# Binding-site replacements in a nanobody against a bacterial HIT domain-containing protein

The target was a bacterial HIT domain-containing protein, and the binder was a nanobody; residues are numbered sequentially along each chain.

Target sequence: MTTFQLHPQLLAECHQLGRLSHCQLLLHKNAAVLWFILVPDTEITDLLELPPEEAQAVLEECRQVARYIKQQAGYAKINFGAIGNLVPQLHLHVIGRRPEDPCWPQPVWGHLKAQEGYADRDIAAIKTAVLEVGE

Starting nanobody sequence: EVQLVESGGGLVQAGGSLRLFCAASGFTVSDYHMAWLRQAPGKRREWVALITTEGTLGYADSVKDRFTISRDNAKNTVSLQMNSLKPEDTAIYFCARVENLEVALWGQGTQVTVSS

Here is the predicted structure of the unmutated complex.
């Protein structure tokens, strides 16, 4: 019997915001961009290999996070991806982007050099807002 | 120049120990998450161990309780103590500076060979 656990690198680089129905919700610690990570409770390492119903449910939770990013946090663009070259545990990136961010128009992977932190109260506010965006 | 240089690899019998060193130049190791990865013949490069800027340690299940990552801020190095070595630990071991869940800088690697 295996208990779901987050990869240590994800724990090191992310704040844990809580749990959605299918995914653990993380916030990347680098506040230079608004960067959420969803970790489905699965041993499968590639999104495109998930059973279709599970993949759909996971993507709906990514859409919930995207609604927060656009509607409440005011970003106009979402970058979405699944990479897994360093951390093979399946994790899905949902990132708010705008022309003012430090690496626009490049993707954050390989290009984001700026580093900023979140204040604790900002983390708490984000957690409340994003987890309470139900439907 | 920004560099990572690994050393300490070699041939060792199963059950033995080895200590790897990673010397950093051009940046301070305690300012970044640092990791060890390894690549066995015919396999993809895999994460082995991590030390965070705060000093928190993480290990792959396959090496937990046998390997210890550490950092020497005075010498600007990261080390990997490898005990109870097994033939499956045979690989090229790489030191890495990690930024934003990606490797930002690799060393050249050091070969570890564990014979039975």
């Amino acid at each position: 019997m295996t208990t779901f656990q987050l990869h240590p690198q994800l724990l090191a680089e992310c704040h844990q915001l809580g749990r959605l129905s299918h995914c653990q919700l993380l916030l990347h610690k680098n506040a230079a961009v608004l960067w959420f990570i969803l970790v489905p409770d699965t041993e499968i390492t590639d999104l495109l290999e998930l059973p279709p119903e599970e993949a759909q449910a996971v993507l709906e939770e990514c859409r919930q996070v995207a609604r927060y990013i656009k509607q409440q946090a005011g970003y106009a663009k979402i970058n979405f991806g699944a990479i897994g070259n360093l951390v093979p545990q399946l994790h899905l990136h949902v990132i708010g982007r705008r022309p003012e961010d430090p690496c626009w128009p490049q993707p954050v992977w390989g290009h984001l050099k700026a580093q900023e932190g979140y204040a604790d109260r900002d983390i708490a506010a984000i957690k409340t807002a994003v987890l309470e965006v139900g439907e | 120049e920004v560099q990572l240089v690994e050393s300490g690899g070699g041939l060792v019998q199963a059950g033995g120990s080895l200590r790897l060193f990673c010397a950093a130049s051009g940046f301070t190791v305690s300012d970044y998450h640092m990791a060890w990865l390894r690549q066995a013949p015919g396999k993809r490069r895999e994460w082995v161990a991590l030390i965070t800027t705060e000093g928190t340690l993480g290990y792959a299940d396959s090496v937990k309780d046998r390997f210890t990552i550490s950092r020497d801020n005075a010498k600007n190095t990261v080390s990997l103590q490898m005990n109870s070595l097994k033939p499956e630990d045979t690989a090229i071991y790489f030191c890495a500076r990690v930024e934003n869940l990606e490797v930002a800088l690799w060393g050249q690697g050091t070969q570890v060979t564990v014979s039975s």

The complexes and the changes in binding described here were all computed, the latter from how a structure prediction model rated each variant's interface, and none was measured.

## N100Q + L101K

In the N100Q + L101K variant, recognition of the target was predicted to be far poorer. Both residues sit in the CDR3 loop. In the starting sequence, the backbone of Asn100 hydrogen-bonded to target Glu13, while its side chain packed against Trp35 and hydrogen-bonded to the backbone of Leu112. Leu101 lay against Gln9, Leu10, Glu13 and His28 of the target, and its backbone also bonded to Glu13. The mutant could not be placed reliably, so its new contacts are unknown. A plausible reason is that lysine brought a charge to a largely greasy contact, although the longer glutamine may have contributed. The starting sequence remained the parent.

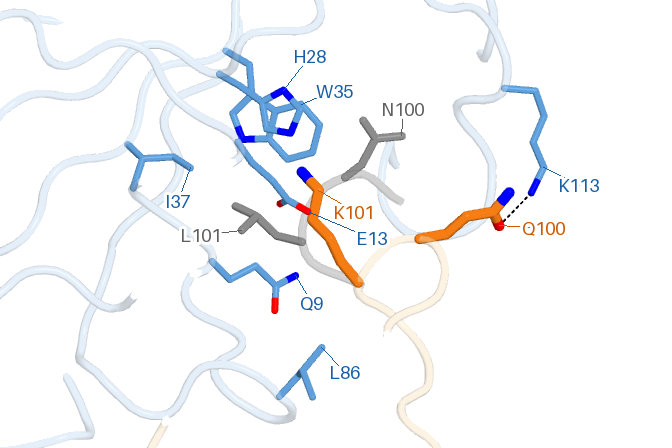
Close-up of N100Q + L101K, with the old side chains in gray, the new ones in orange and target residues, including Gln9, Glu13, Trp35 and Leu86, in blue. Only one of the repeated predictions is pictured each time, with dashes for its possible hydrogen bonds; some don't hold up in repeat predictions, and the text doesn't count them.

## T52D + T53K

When T52D + T53K was introduced into the parent sequence, binding to the target was predicted to improve. Both positions belong to CDR2. Thr52 had only grazed target Ala12, whereas Asp52 packed against it; residue 53 had no steady contact with the target before or after. Nearby, His33 of CDR1 gained a contact with Ala12 as Leu50 lost one. These small shifts do not clearly explain the gain, and the pair was not separated. Both replacements were carried forward into the new parent sequence.

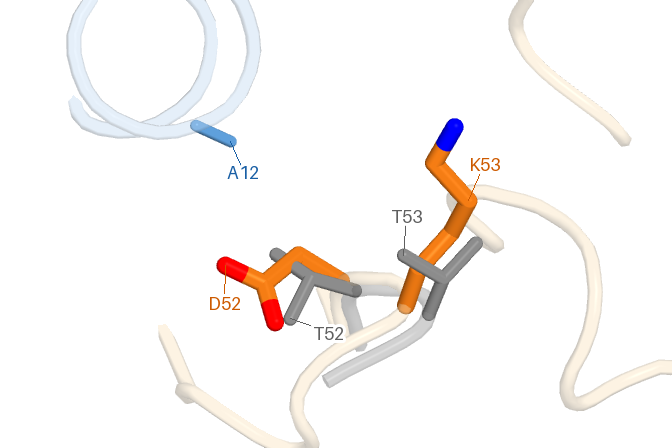
Close-up of T52D + T53K beside target residue Ala12.

## Y59V + V98S

It seemed that the Y59V + V98S variant would bind the target much less strongly than the parent sequence. Tyr59, in CDR2, had only brushed target Pro8, and Val59 made no steady contact. In CDR3, Val98 had packed on Gln9 and Leu86; Ser98 instead hydrogen-bonded to Gln9 and Glu13. Elsewhere, Asn100 lost its backbone bond to Glu13 and its side-chain bond to Asn30. Serine's small, polar side chain may have given up too much nonpolar contact at position 98, though the double mutant cannot prove it. The parent sequence was unchanged.

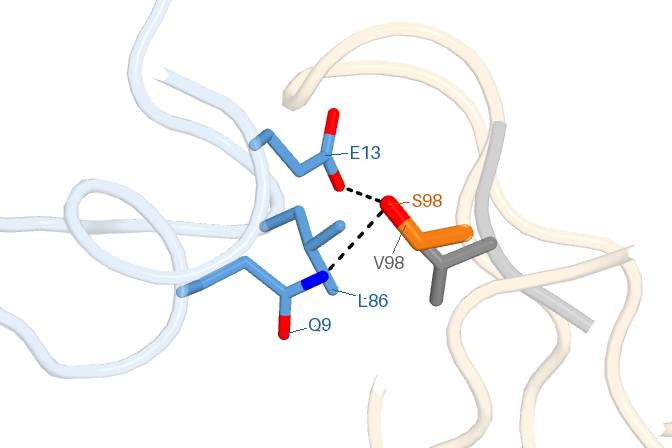
Close-up of V98S, from the Y59V + V98S mutant, with target residues Gln9, Glu13 and Leu86.

## L101D + E102F

With L101D + E102F applied, binding to the target was presumably much reduced. These CDR3 neighbours had different roles in the parent sequence: Leu101 filled the contact with Gln9, Leu10, Glu13 and His28, while Glu102 packed against target Trp109. No dependable arrangement was predicted for the mutant, so the new contacts cannot be described. Asp101 would have placed a negative charge where leucine had met nonpolar surface and the acidic Glu13, which is a likely source of trouble. The share due to Phe102 remains unknown. Neither replacement was kept.

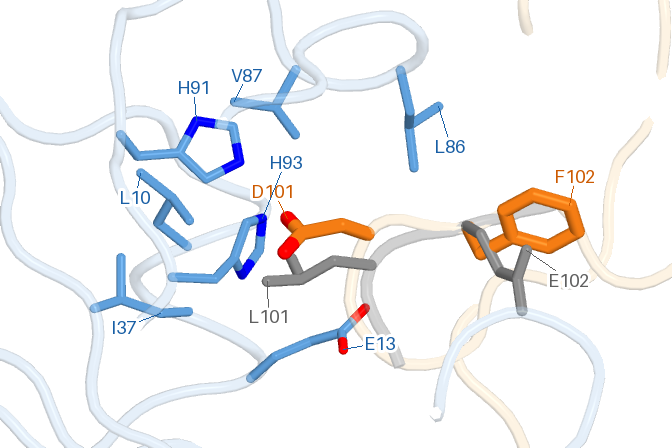
Close-up of L101D + E102F, laid onto the earlier design's pose, near target residues Leu10, Glu13, Leu86 and His93.

## L50Y + E99Q

The effect of L50Y + E99Q on binding was predicted to be strongly detrimental. Leu50, in CDR2, had packed on target Pro8 and Gln9; Tyr50 packed on Pro8 and Ala12. Glu99, in CDR3, merely grazed Glu13, and Gln99 did the same. The larger changes were at neighbouring positions: Leu37 lost Leu86, Trp47 lost its hydrogen bond to Gln9, and Asn100 lost its bond to Asn30. Leu101 gained contacts with Ile37 and His93. Tyrosine's bulk may have disturbed the surrounding fit, but the two replacements were tested only together. The parent sequence stood.

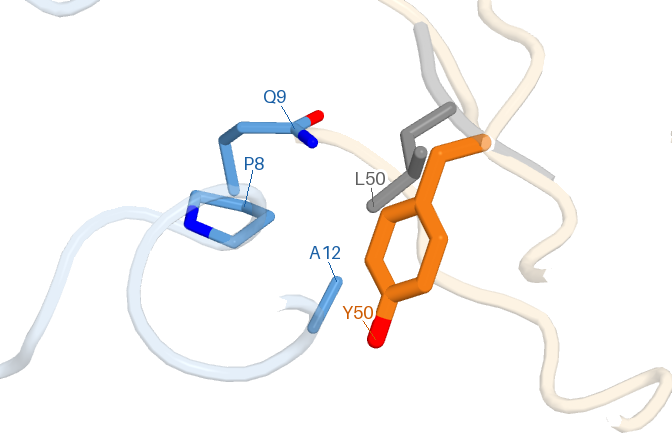
Close-up of L50Y, from the L50Y + E99Q mutant, with target residues Pro8, Gln9 and Ala12.

## L50M + L101F

In the L50M + L101F variant, recognition of the target was predicted to be far poorer. Met50 kept leucine's contacts with Pro8 and Gln9 and added Ala12. Phe101 likewise kept every contact of Leu101, including the backbone bond to Glu13, and reached Cys14, Ile37 and His93 as well. The only contact lost elsewhere was the bond between Asn100 and target Asn30. More contacts therefore did not mean better predicted binding; the larger phenylalanine may have been crowded in a site that leucine suited. Neither replacement was carried forward.

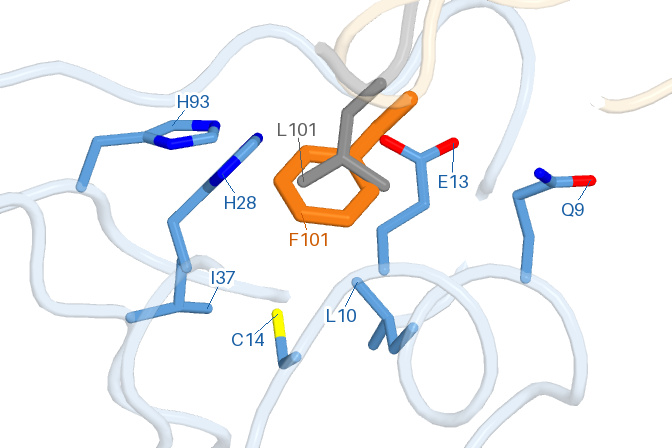
Close-up of L101F, from the L50M + L101F mutant, with target residues including Leu10, Glu13, Ile37 and His93.

## E102W

When E102W was introduced into the parent sequence, binding to the target was predicted to improve. In CDR3, Glu102 had packed on target Trp109. Trp102 kept that contact and added Gly110, while neighbouring Asn100 gained a contact with His28. The large aromatic side chain probably suited Trp109 better than a charged one, since two aromatic surfaces can pack favourably. As this was a single replacement, the predicted gain belongs to it alone. Trp102 joined the parent sequence.

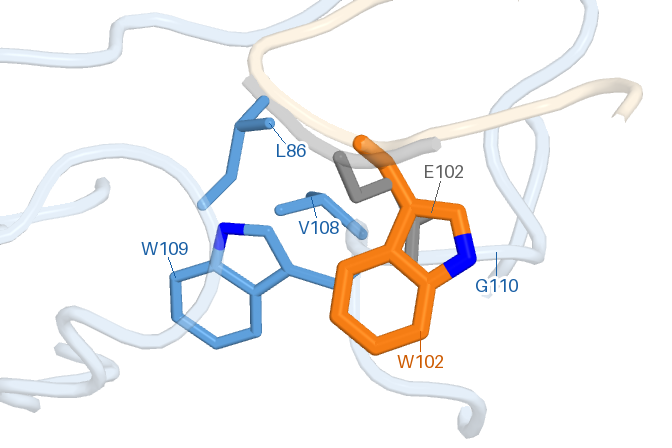
Close-up of E102W near target residues Leu86, Val108, Trp109 and Gly110.

## D52P + V98T

It seemed that the D52P + V98T variant would bind the target more strongly than the parent sequence. In CDR2, Asp52 had packed on Ala12, which Pro52 only grazed. In CDR3, Val98 had packed on Gln9 and Leu86, whereas Thr98 hydrogen-bonded to Gln9. Asn100 also lost its recent contact with His28. The contact list thus became shorter, and does not account for the gain. Threonine may have helped by pairing a polar group with some of valine's nonpolar character, which serine lacks, but proline's share was not isolated. Both replacements entered the parent sequence.

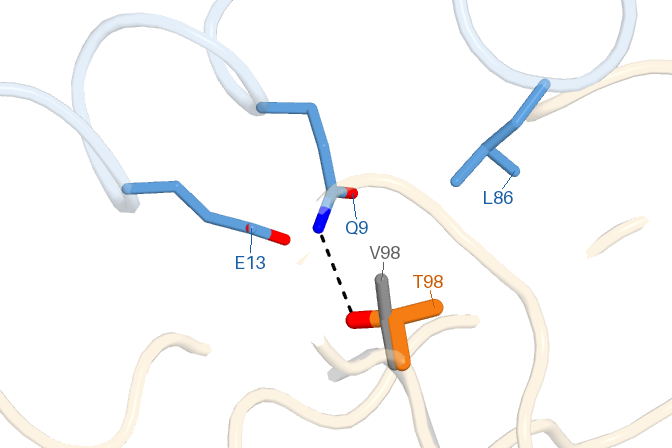
Close-up of V98T, from the D52P + V98T mutant, with target residues Gln9, Glu13 and Leu86.

## G58P + L101P

With G58P + L101P applied, binding to the target was presumably much reduced. Gly58, in CDR2, had only brushed Pro8, and Pro58 made no steady contact. The greater change was in CDR3: Pro101 lost leucine's contacts and its backbone bond to Glu13, packing instead on Ile83 and Trp109 and bonding through its backbone to that of Leu86. The whole pose shifted, and Asn100 lost both Trp35 and Asn30. Proline's rigid backbone probably could not follow the path that leucine had taken, although Pro58 may also have contributed. The parent sequence was retained.

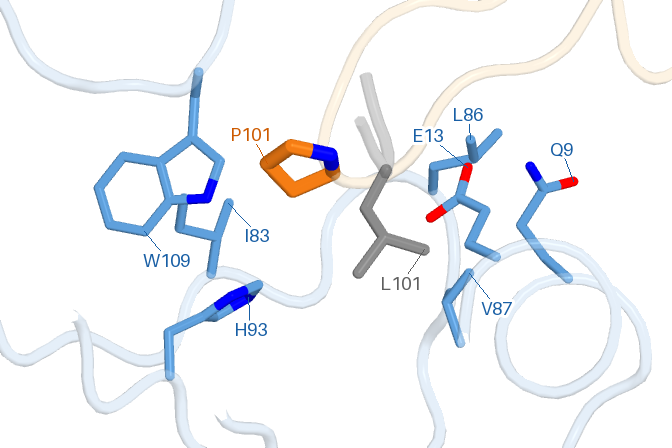
Close-up of L101P, from the G58P + L101P mutant, with target residues including Glu13, Ile83, Leu86 and Trp109.

## E99L + V103I

The effect of E99L + V103I on binding was predicted to be detrimental. Both positions are in CDR3. Glu99 had grazed target Glu13, while Leu99 packed on Gln115; Val103 had grazed Leu86, while Ile103 packed on it firmly. Thr98 also gained Leu86, but Trp102 lost its contact with Gly110. The added nonpolar bulk may have pulled the loop away from a better arrangement around Trp102. Which replacement was responsible cannot be told, and neither was kept.

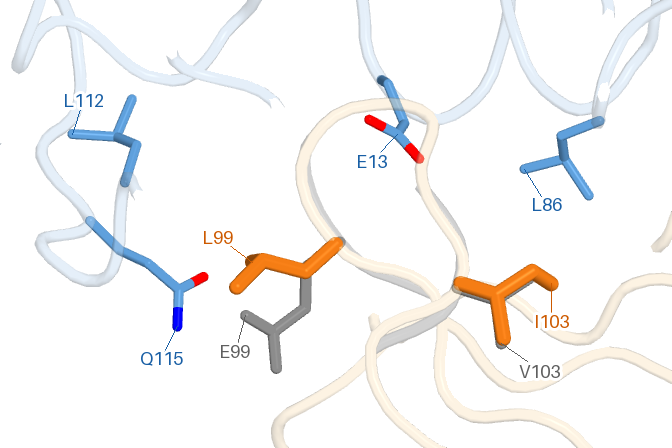
Close-up of E99L + V103I with target residues Glu13, Leu86, Leu112 and Gln115.

## T98L + L101V

In the T98L + L101V variant, recognition of the target was predicted to be far poorer. Thr98 had hydrogen-bonded to Gln9, and Leu101 had packed on Gln9, Leu10, Glu13 and His28 while its backbone bonded to Glu13. The prediction gave no trustworthy placement for the mutant, leaving the fate of these contacts open. Leucine cannot make threonine's side-chain hydrogen bond, and valine is shorter than leucine, so either change could have weakened the fit. The parent sequence was unchanged.

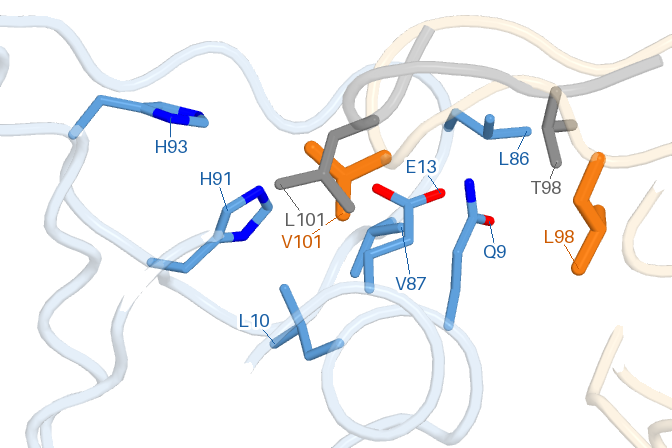
Close-up of T98L + L101V near target residues including Gln9, Leu10, Glu13 and Leu86.

## G58I + L101F

When G58I + L101F was introduced into the parent sequence, binding to the target was predicted to decline sharply. Ile58 packed on Pro8 and Leu11, where glycine had only grazed Pro8. Phe101 again preserved leucine's contacts and added others, among them Trp35, Ile37, Val87 and His93. Meanwhile, Trp47 lost its hydrogen bond to Gln9, and Leu50 lost its contact with the same residue. Two bulkier side chains may have gained surface at the expense of the surrounding fit. Neither was carried forward.

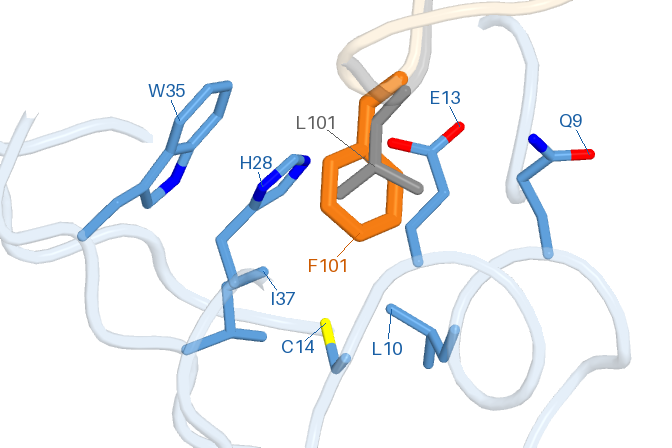
Close-up of L101F, from the G58I + L101F mutant, with target residues including Leu10, Glu13, Trp35 and Ile37.

## G58A

It seemed that the G58A variant would bind the target less strongly than the parent sequence. Ala58 packed on target Pro8, which Gly58 had only touched lightly, and no other contact changed. This single replacement showed that an added contact at position 58 could accompany weaker predicted binding. Even a methyl group may have been unwelcome there, though the contacts do not show why. Glycine was retained.

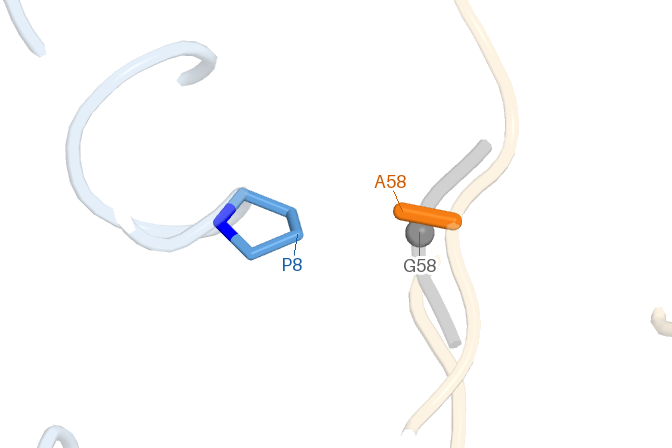
Close-up of G58A beside target residue Pro8.

## L50Q + P52Y

With L50Q + P52Y applied, binding to the target was presumably much reduced. Gln50 exchanged leucine's packing on Gln9 for a hydrogen bond to it. Tyr52 packed on Pro8, Gln9 and Ala12, and its side chain hydrogen-bonded to the backbone of Gln9, whereas Pro52 had only grazed Ala12. In return, His33 lost Ala12 and Trp47 lost its bond to Gln9. The polar Gln50 and bulky Tyr52 may together have displaced these neighbours; their effects were not separated. The parent sequence was kept.

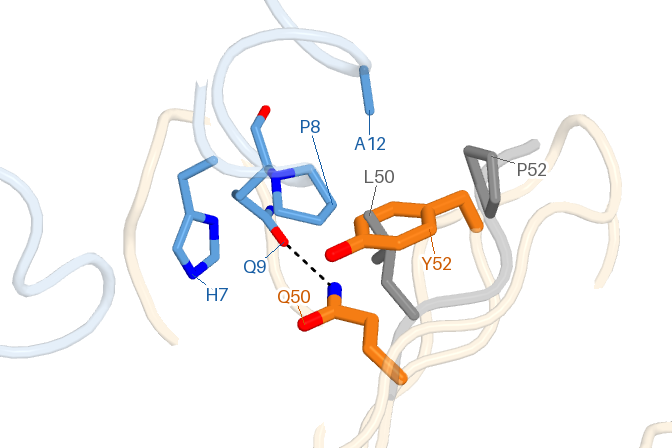
Close-up of L50Q + P52Y with target residues His7, Pro8, Gln9 and Ala12.

## Y59V

The effect of Y59V on binding was predicted to be neutral. Tyr59 had barely met target Pro8, and Val59 had no steady contact, so little was there to lose. This result also made V98S the likelier cause of the decline predicted for Y59V + V98S, although the parent sequence had changed since then. With no predicted advantage, Val59 was not adopted.

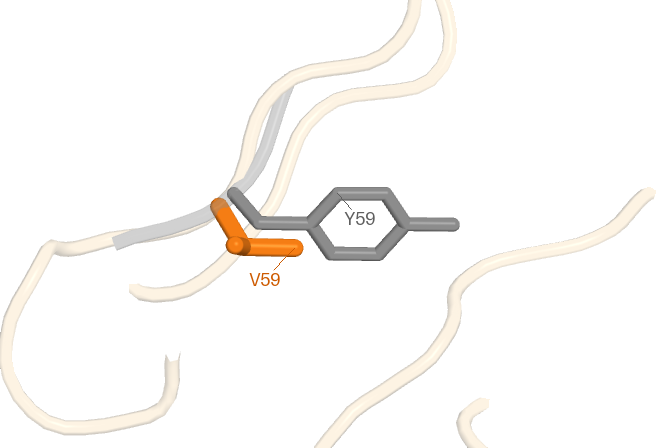
Close-up of Y59V, where no target residue is close enough to be drawn.

## N100K

In the N100K variant, recognition of the target was predicted to be far poorer. Lys100 kept the backbone bond to Glu13, the packing on Trp35 and the side-chain bond to the backbone of Leu112. It added packing on Leu112 and a backbone bond to Trp109, but lost asparagine's side-chain bond to Asn30. Leu101 also lost His28, and Trp102 lost Gly110. Lysine, like glutamine, is longer than asparagine, and that extra length may have disturbed a compact fit. Asparagine was kept.

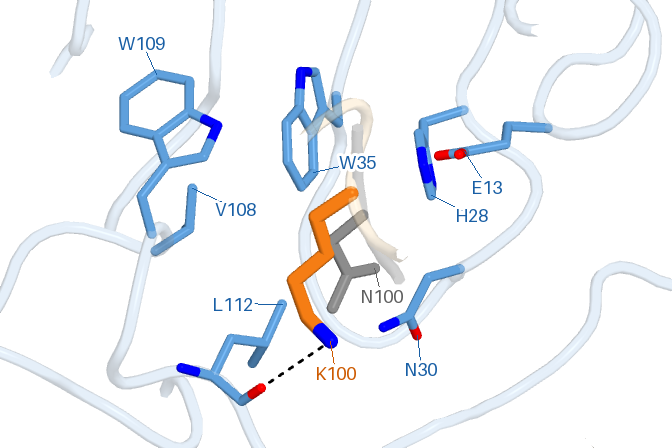
Close-up of N100K with target residues including Glu13, Asn30, Trp35, Trp109 and Leu112.

## The best design

The best design was the parent sequence formed by D52P + V98T. Relative to the start, it carried T52P, T53K, V98T and E102W, and its binding was predicted to be far stronger.

Final nanobody sequence: EVQLVESGGGLVQAGGSLRLFCAASGFTVSDYHMAWLRQAPGKRREWVALIPKEGTLGYADSVKDRFTISRDNAKNTVSLQMNSLKPEDTAIYFCARTENLWVALWGQGTQVTVSS

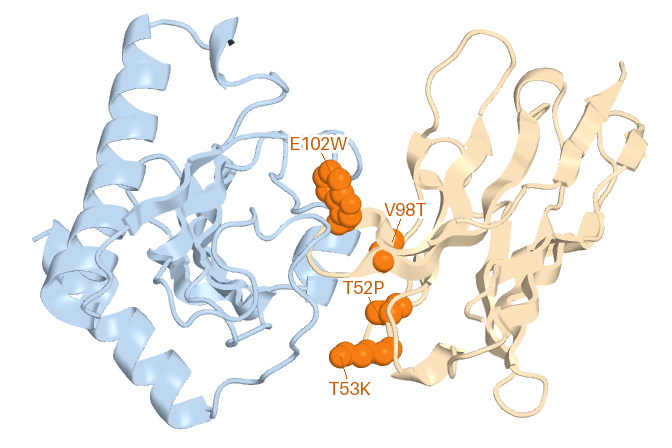
The whole final complex, with the target in pale blue, the binder in pale orange and the side chains that differ from the start as orange spheres.

## What this target wants from a binder

The predictions favored a CDR3 centred on Asn100 and Leu101. Position 100 needed a compact polar side chain that could reach Asn30 and the backbone of Leu112; lysine alone was predicted to be far worse. Position 101 favored leucine, set against Gln9, Leu10, Glu13 and His28. Charged, aromatic, shorter and proline replacements all accompanied large predicted losses, though always beside a second replacement.

Position 102 called for a broad aromatic side chain against Trp109 and Gly110, as E102W showed by itself. Threonine was the best choice seen at position 98, where it bonded to Gln9, but its benefit was never separated from that of Pro52.

Around the target's Pro8, Gln9 and Ala12, the predictions favored keeping Leu50 with the unchanged His33 and Trp47. Every replacement of Leu50 coincided with a large predicted loss, again only in pairs. Gly58 was best left without a side chain, while position 59 tolerated valine. Above all, extra contacts were a poor guide: bulk that added them at positions 58 and 101 went with weaker predicted binding, so the predictions favored preserving the fit of the core over filling more surface.